Nanobody mutations against rubredoxin

The nanobody covers a glutamate-rich helix of rubredoxin, together with the loops and strand residues beside it. This surface is largely acidic, with a lysine and a methionine exposed along the helix. The structures and binding effects described here all come from computation, and none has been measured.

Target sequence: MIKTVTMYSVVCDRCGKTFIDEFNGIGAWLDEGTAKEQAMESEWAEIGDKHYCPDCYEFDDELDEYVPKKKGGSNERA

Starting nanobody: QVQLQESGGGLVQAGGSLRLSCAASGSTSSIIAMGWYRQAPGKEREFVAGIFRSGRANYADSVKGRFTISRDNAKNTVYLQMNSLKPEDTAVYYCAVTTSIRPGLGLDSERFYDYWGQGTQVTVSS

The two are predicted to dock like this:
Amino acid sequence: MIKTVTMYSVVCDRCGKTFIDEFNGIGAWLDEGTAKEQAMESEWAEIGDKHYCPDCYEFDDELDEYVPKKKGGSNERA
Amino acid sequence: QVQLQESGGGLVQAGGSLRLSCAASGSTSSIIAMGWYRQAPGKEREFVAGIFRSGRANYADSVKGRFTISRDNAKNTVYLQMNSLKPEDTAVYYCAVTTSIRPGLGLDSERFYDYWGQGTQVTVSS
Repeated sequence: MIKTVTMYSVVCDRCGKTFIDEFNGIGAWLDEGTAKEQAMESEWAEIGDKHYCPDCYEFDDELDEYVPKKKGGSNERA
Repeated sequence: QVQLQESGGGLVQAGGSLRLSCAASGSTSSIIAMGWYRQAPGKEREFVAGIFRSGRANYADSVKGRFTISRDNAKNTVYLQMNSLKPEDTAVYYCAVTTSIRPGLGLDSERFYDYWGQGTQVTVSS
């Protein structure tokens, strides 16, 4: 029998990068909590309802918290 | 939204054992970690034990070798087996969970957890 399954990936909401475990190349999990735990081990962050890779968030000393990096002004080119 | 319900607290003689349970309900599919904290009268709340969905666990030094944390992911329930109980273990024990990926924080940080239970009293008599 061949069966379709739903899987979960963690994707950066700023840059669109998909989290992939560098050790085994796995980028999707059957269980949402496991996907999030694996991304957390690789320094990914959840801020609000969104997810960010290590390159797309920063620590804000004034707020004493992590925040998404800004896309810049009216001329954001990434 | 996650709701937490602790159970299993009570009065026990020193040297005895208790098993605490905490059942999570609501939006439980994204729970990453679950933990136990305790607060004795006149003291600050302190970390006891925590466990990731993977089964990786951490313990406060004061309970290592005596307490065991475990979880049943299918039931979204965390357990704390407390053996060789001492009067200093007397406290209100709180269950906590996180569903959020939190950078720079670990199982032993209160800010790591999003949701907290109401607590269950454990009293150890000498």

Residues are numbered sequentially along each chain, without an antibody numbering scheme. Initially, CDR1 lies against the target's Glu32 to Glu37, CDR2 reaches Asp31, Glu37 and Glu41, and CDR3 spans Lys36, Met40 and the neighboring strands. Each step mutates the incumbent, the best design so far, and is compared with it.

What does Arg111Lys do in CDR3? It is predicted to be tolerated, scoring about level with the starting design. Neither side chain keeps a steady contact with the target, and the positive charge is preserved, so little change is reasonable. The incumbent keeps Arg111.

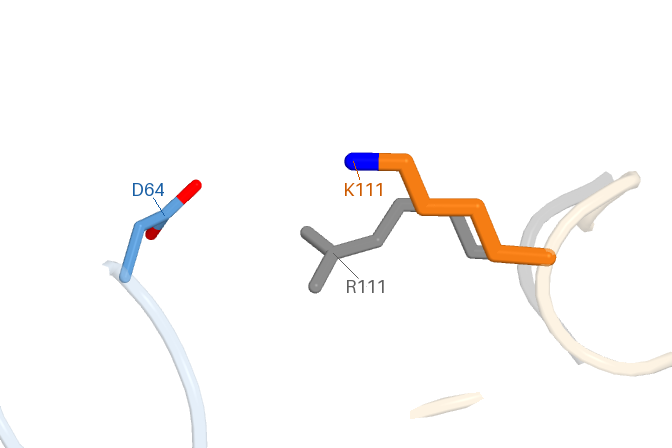
Arg111Lys near target Asp64, with the old side chain gray, the new one orange and target residues blue, as in the other close-ups. These views use one predicted model apiece and draw its polar contacts as dashes; the text follows the consensus of the predictions, so the two can differ.

How does Ile32Arg + Pro103Leu fare? The pair is predicted to be severely damaging, and no reliable binding geometry emerges. Ile32 in CDR1 rests against the target's Lys36 and Glu37, while Pro103 in CDR3 meets its Ala45, Tyr57 and Tyr66. Arginine might be repelled by the lysine, and leucine might loosen the loop, but the two effects cannot be separated.

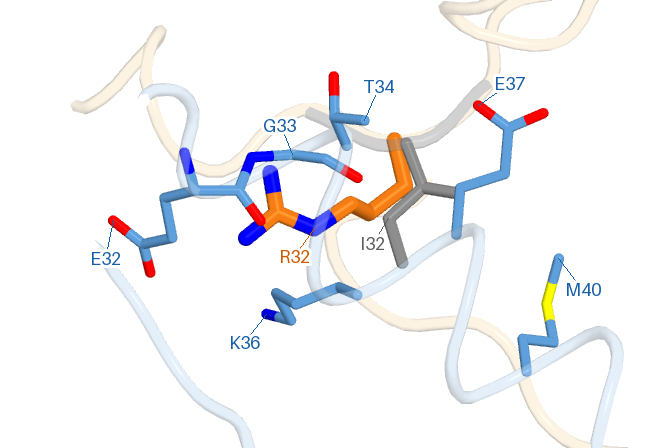
Ile32Arg laid onto the earlier pose, with target Gly33, Lys36 and Glu37.

What happens with Phe112Gln? Predicted binding weakens sharply, and the nanobody's placement becomes uncertain. In the incumbent, this CDR3 phenylalanine lies against the target's Met40. An aromatic ring suits methionine's nonpolar side chain, and a polar amide probably cannot cover it as well.

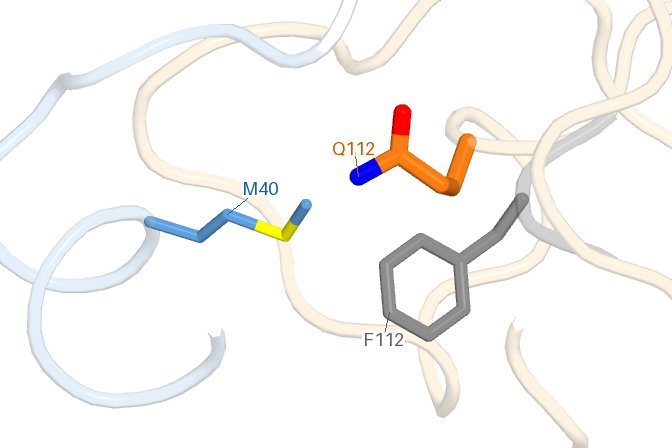
Phe112Gln beside target Met40.

And Arg56Leu + Ile101Val? This variant scores far below the incumbent and has no dependable pose. Leucine cannot form the salt bridges that Arg56 in CDR2 makes with target Glu37 and Glu41. Valine shortens a CDR3 side chain that touches target Lys36, Met40, Ala45 and Glu46. Either loss could matter.

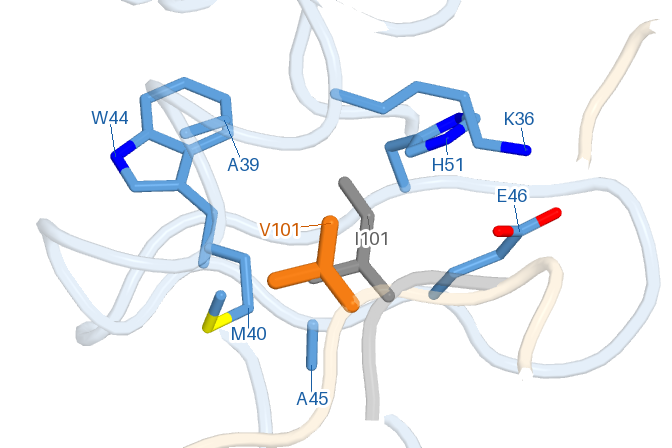
Ile101Val among target Lys36, Met40, Ala45 and Glu46.

How does CDR1 respond to Ser29Arg? The mutation is computed to be unfavorable. The backbone hydrogen bond with target Gly33 survives, but the serine's hydrogen bond to target Glu32 disappears and arginine gains no salt bridge in exchange. A short hydroxyl seems to suit this spot better than a long positive side chain, despite the acid nearby.

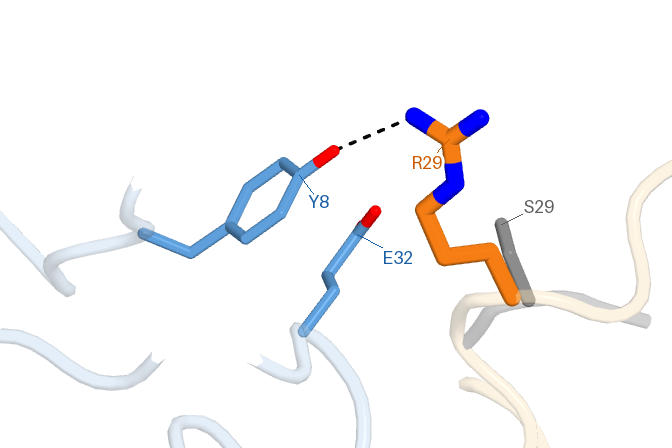
Ser29Arg with target Tyr8 and Glu32.

What about Ser29Tyr + Ser30Thr? The design is predicted to bind much worse, with no clear position on the target. Both serines contact target Glu32 in the incumbent. The replacements keep hydroxyl groups, but tyrosine holds its own much farther out and threonine adds a branch, so either may fit poorly this close to the helix.

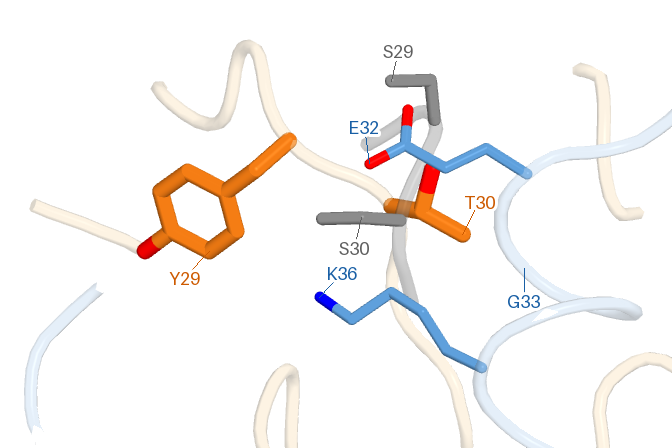
Ser29Tyr + Ser30Thr with target Glu32, Gly33 and Lys36.

What follows from Arg53Ser + Ser54Tyr in CDR2? The pair is computed to be highly unfavorable, leaving the complex poorly defined. Arg53 forms a salt bridge with target Asp31 and lies against Gly33, while Ser54 hydrogen-bonds to target Glu37. Removing the charge and enlarging the serine may each disrupt this polar network.

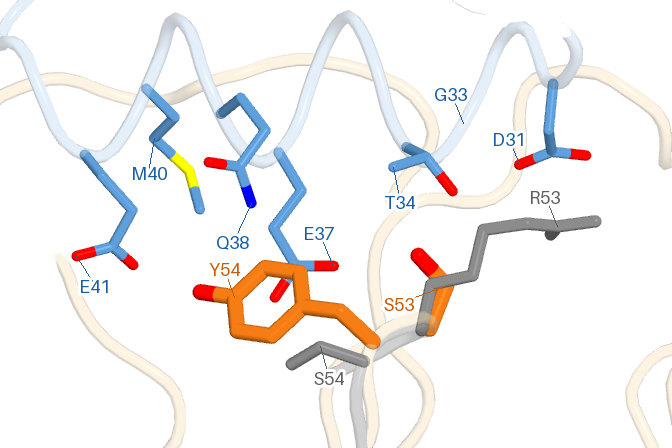
Arg53Ser + Ser54Tyr laid onto the earlier pose, with target Asp31, Gly33 and Glu37.

Where does Ile32Leu + Ser100Tyr land? It scores far below the incumbent, and its pose cannot be trusted. Leucine moves the branch point of the side chain resting on target Lys36 and Glu37. Ser100 in CDR3 only grazes target Lys36 and Glu46, yet that does not guarantee room for a ring. Which mutation does the harm is unresolved.

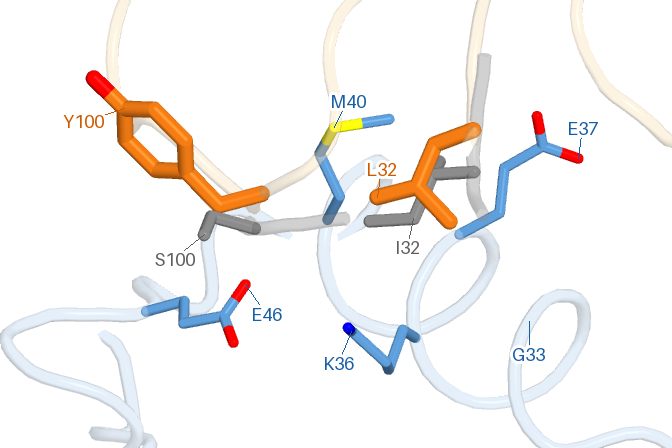
Ile32Leu + Ser100Tyr with target Lys36, Glu37 and Glu46.

What does Pro103Met do on its own? It is predicted to weaken binding greatly, and the model finds no convincing arrangement. Methionine is nonpolar enough for the target's Ala45, Tyr57 and Tyr66, so the likelier problem is shape. Proline's compact ring restrains the backbone and may hold CDR3 in place.

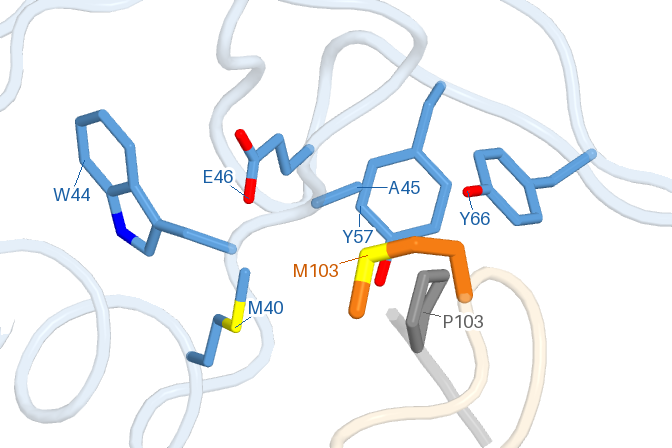
Pro103Met with target Ala45, Tyr57 and Tyr66.

How does Ile101Met + Pro103Met compare? It too is predicted to be very damaging, with no settled pose. Both CDR3 side chains that reach target Ala45 are replaced. Since Pro103Met alone already has this effect, the result says little about methionine at position 101.

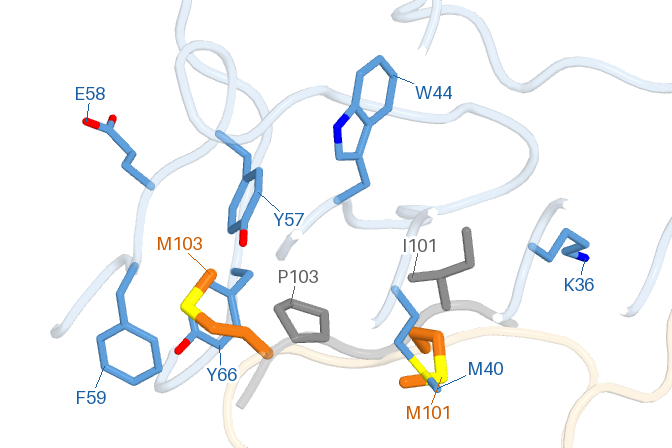
Ile101Met + Pro103Met laid onto the earlier pose, with target Met40, Trp44, Tyr57 and Tyr66.

And Ile101Met alone? This mutation is predicted to strengthen binding and is carried forward. Methionine keeps the contacts with target Lys36, Met40, Ala45 and Glu46, including the backbone hydrogen bonds to Glu46, and also reaches target Trp44 and His51. Its longer, unbranched side chain apparently fills more of the pocket between helix and strand.

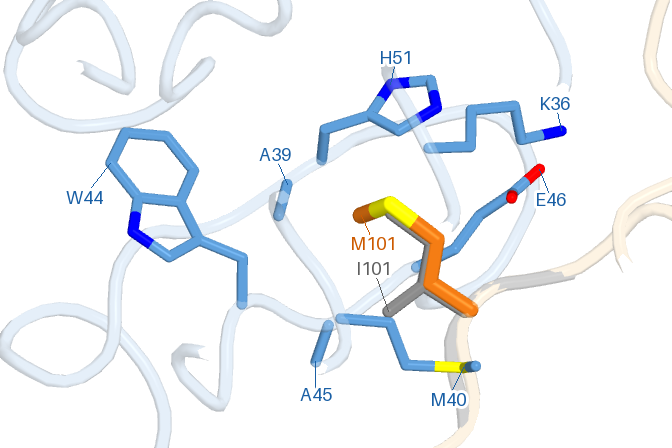
Ile101Met among target Lys36, Met40, Trp44, Glu46 and His51.

What comes of Arg56Asn + Ser100Tyr? The variant is predicted to bind far worse than the new incumbent and cannot be placed reliably. Arg56 now bridges to target Glu41, which a short, neutral asparagine cannot do. Tyrosine again adds bulk near target Lys36 and Glu46, so lost charge and crowding are both possible causes.

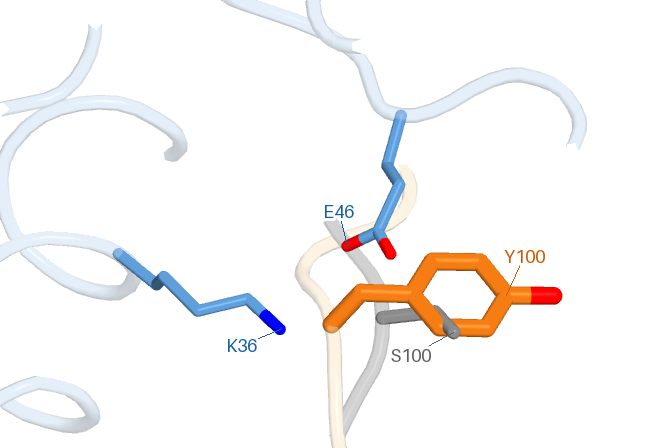
Ser100Tyr laid onto the earlier pose, with target Lys36 and Glu46.

What is the effect of Phe52Tyr + Thr99Val? The pair is predicted to be advantageous and joins the incumbent. Tyr52 in CDR2 lies against target Glu37 and Met40 as phenylalanine did. Val99 in CDR3 keeps the hydrogen bond to target Lys36, which uses the backbone and needs no threonine hydroxyl. Meanwhile, Pro103 trades target Tyr57 and Tyr66 for Glu43 and Trp44. The loop may sit better, but neither mutation can be credited alone.

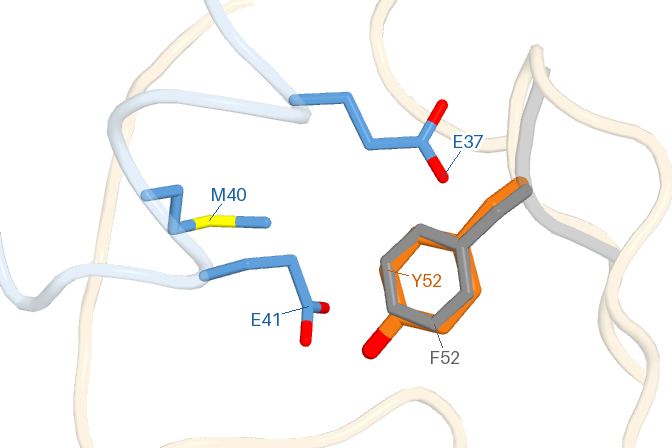
Phe52Tyr with target Glu37, Met40 and Glu41.

How does Met101Leu + Gly106Arg turn out? It scores far below the incumbent, without a credible pose. Met101 by now also reaches target Val10 and Ala39, and a shorter, branched leucine may fit that pocket less well. Gly106 makes no lasting target contact, but replacing a glycine could alter the conformation of CDR3.

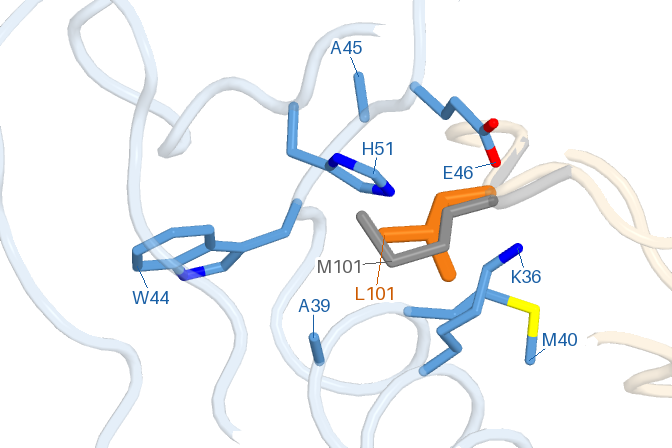
Met101Leu among target Ala39, Met40, Trp44 and His51.

What about Ser30Asp + Arg56Ile? These mutations are computed to be strongly unfavorable, and the binding mode becomes uncertain. Aspartate puts a negative charge where Ser30 hydrogen-bonds to target Glu32, and isoleucine gives up the salt bridge to target Glu41. Both make the nanobody less complementary to an acidic surface, a plausible reason for the drop.

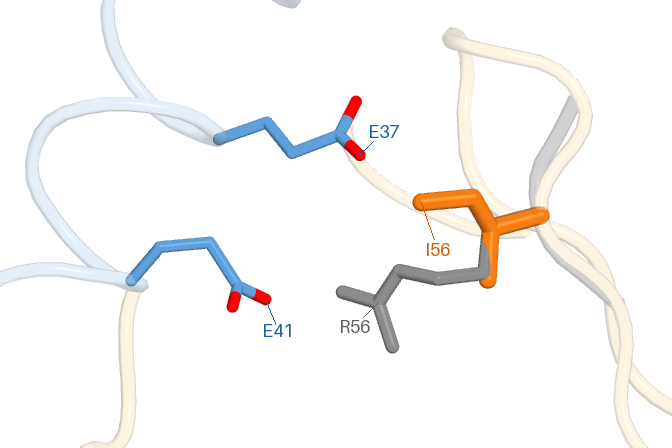
Arg56Ile laid onto the earlier pose, with target Glu37 and Glu41.

What does Ala57Thr + Thr98Asn bring? The design is predicted to bind better and becomes the incumbent. Neither position, in CDR2 and CDR3 respectively, steadily touches the target before or after, and Tyr52 loses its contact with target Met40. The contacts do not explain the gain, though an indirect effect on the loops is possible.

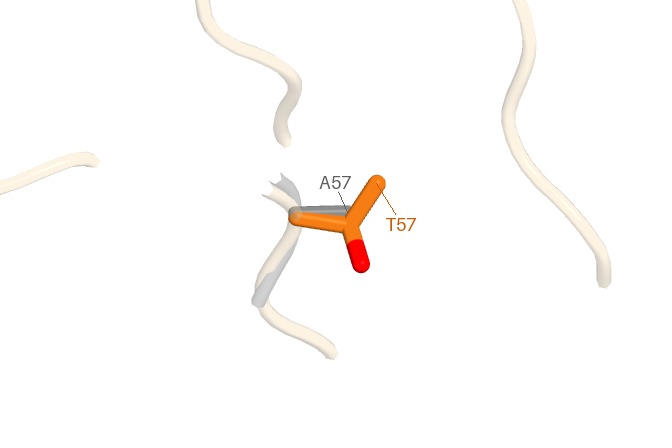
Ala57Thr, with no target residue close enough to draw.

How does Ser100Thr + Met101Phe fare? Predicted binding falls steeply, and no trustworthy complex results. A rigid ring may not follow methionine's path toward target Val10, Trp44 and His51. Threonine also adds a branch where Ser100 brushes target Met40 and Glu46, so the ring cannot be singled out.

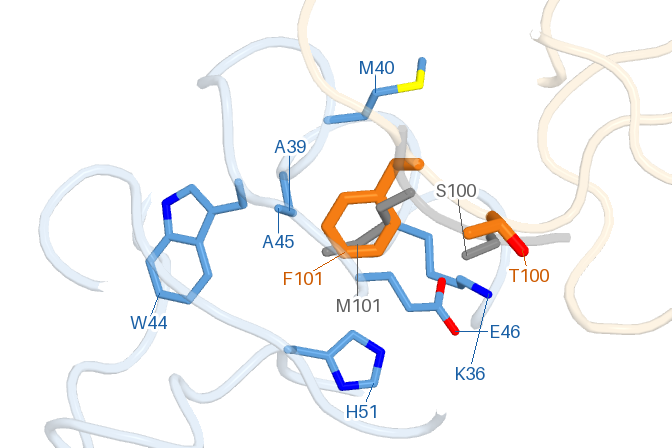
Ser100Thr + Met101Phe with target Met40, Trp44, Glu46 and His51.

What happens with Ser29Leu + Ser100Ile? The pair is predicted to be highly damaging, and the nanobody shifts on the target. Neither new residue holds a steady contact. CDR1 loses its hydrogen bonds to target Glu32 and Gly33, along with Ile32's contacts with Lys36 and Glu37. Tyr52 gains a hydrogen bond to target Glu41 and Pro103 returns to the target's Tyr57 and Tyr66, but these apparently do not compensate.

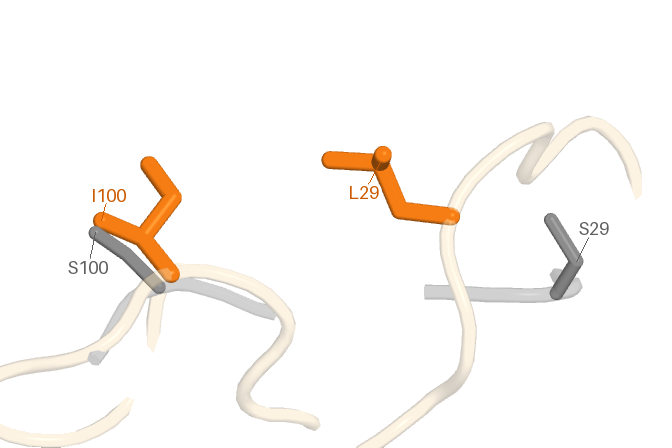
Ser29Leu + Ser100Ile, with the old binder laid onto the new pose and no target residue close enough to draw.

The best design overall carries Phe52Tyr + Ala57Thr + Thr98Asn + Thr99Val + Ile101Met. It is predicted to bind far better than the starting nanobody, and its interface is modelled with confidence.

Final nanobody: QVQLQESGGGLVQAGGSLRLSCAASGSTSSIIAMGWYRQAPGKEREFVAGIYRSGRTNYADSVKGRFTISRDNAKNTVYLQMNSLKPEDTAVYYCAVNVSMRPGLGLDSERFYDYWGQGTQVTVSS

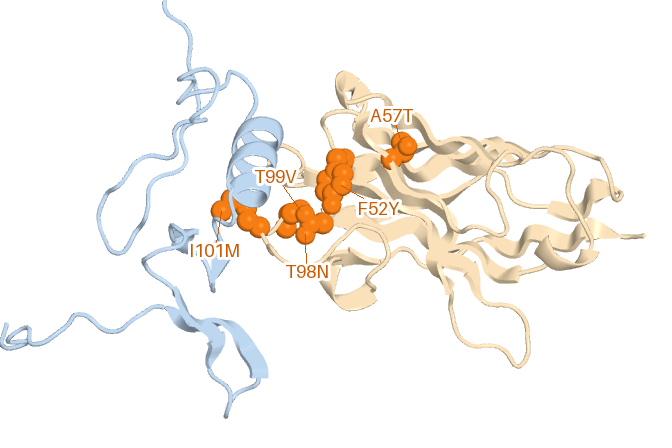
The final complex, with the target pale blue, the binder pale orange and side chains that differ from the start as orange spheres.

What, then, does this target want from a binder? The predictions favor a nonpolar CDR3 anchor flanked by polar contacts to the acidic helix. The clearest preferences, each tested singly, are flexible Met101 in the pocket around target Met40, Trp44 and His51, compact Pro103 beside it, aromatic Phe112 on target Met40, and small, polar Ser29 at target Glu32. Backbone hydrogen bonds to target Gly33, Lys36 and Glu46 accompany these side chains.

The favored design also keeps Arg53 and Arg56 paired with target Asp31, Glu37 and Glu41, hydroxyls at Ser30 and Ser54, nonpolar Ile32 and aromatic Tyr52 against the helix, and a small Ser100. These positions were changed only in pairs, so their individual importance is less certain. The predictions argue against removing the CDR2 arginines, enlarging the interface serines, placing an acid beside target Glu32, replacing Pro103 or making position 112 polar.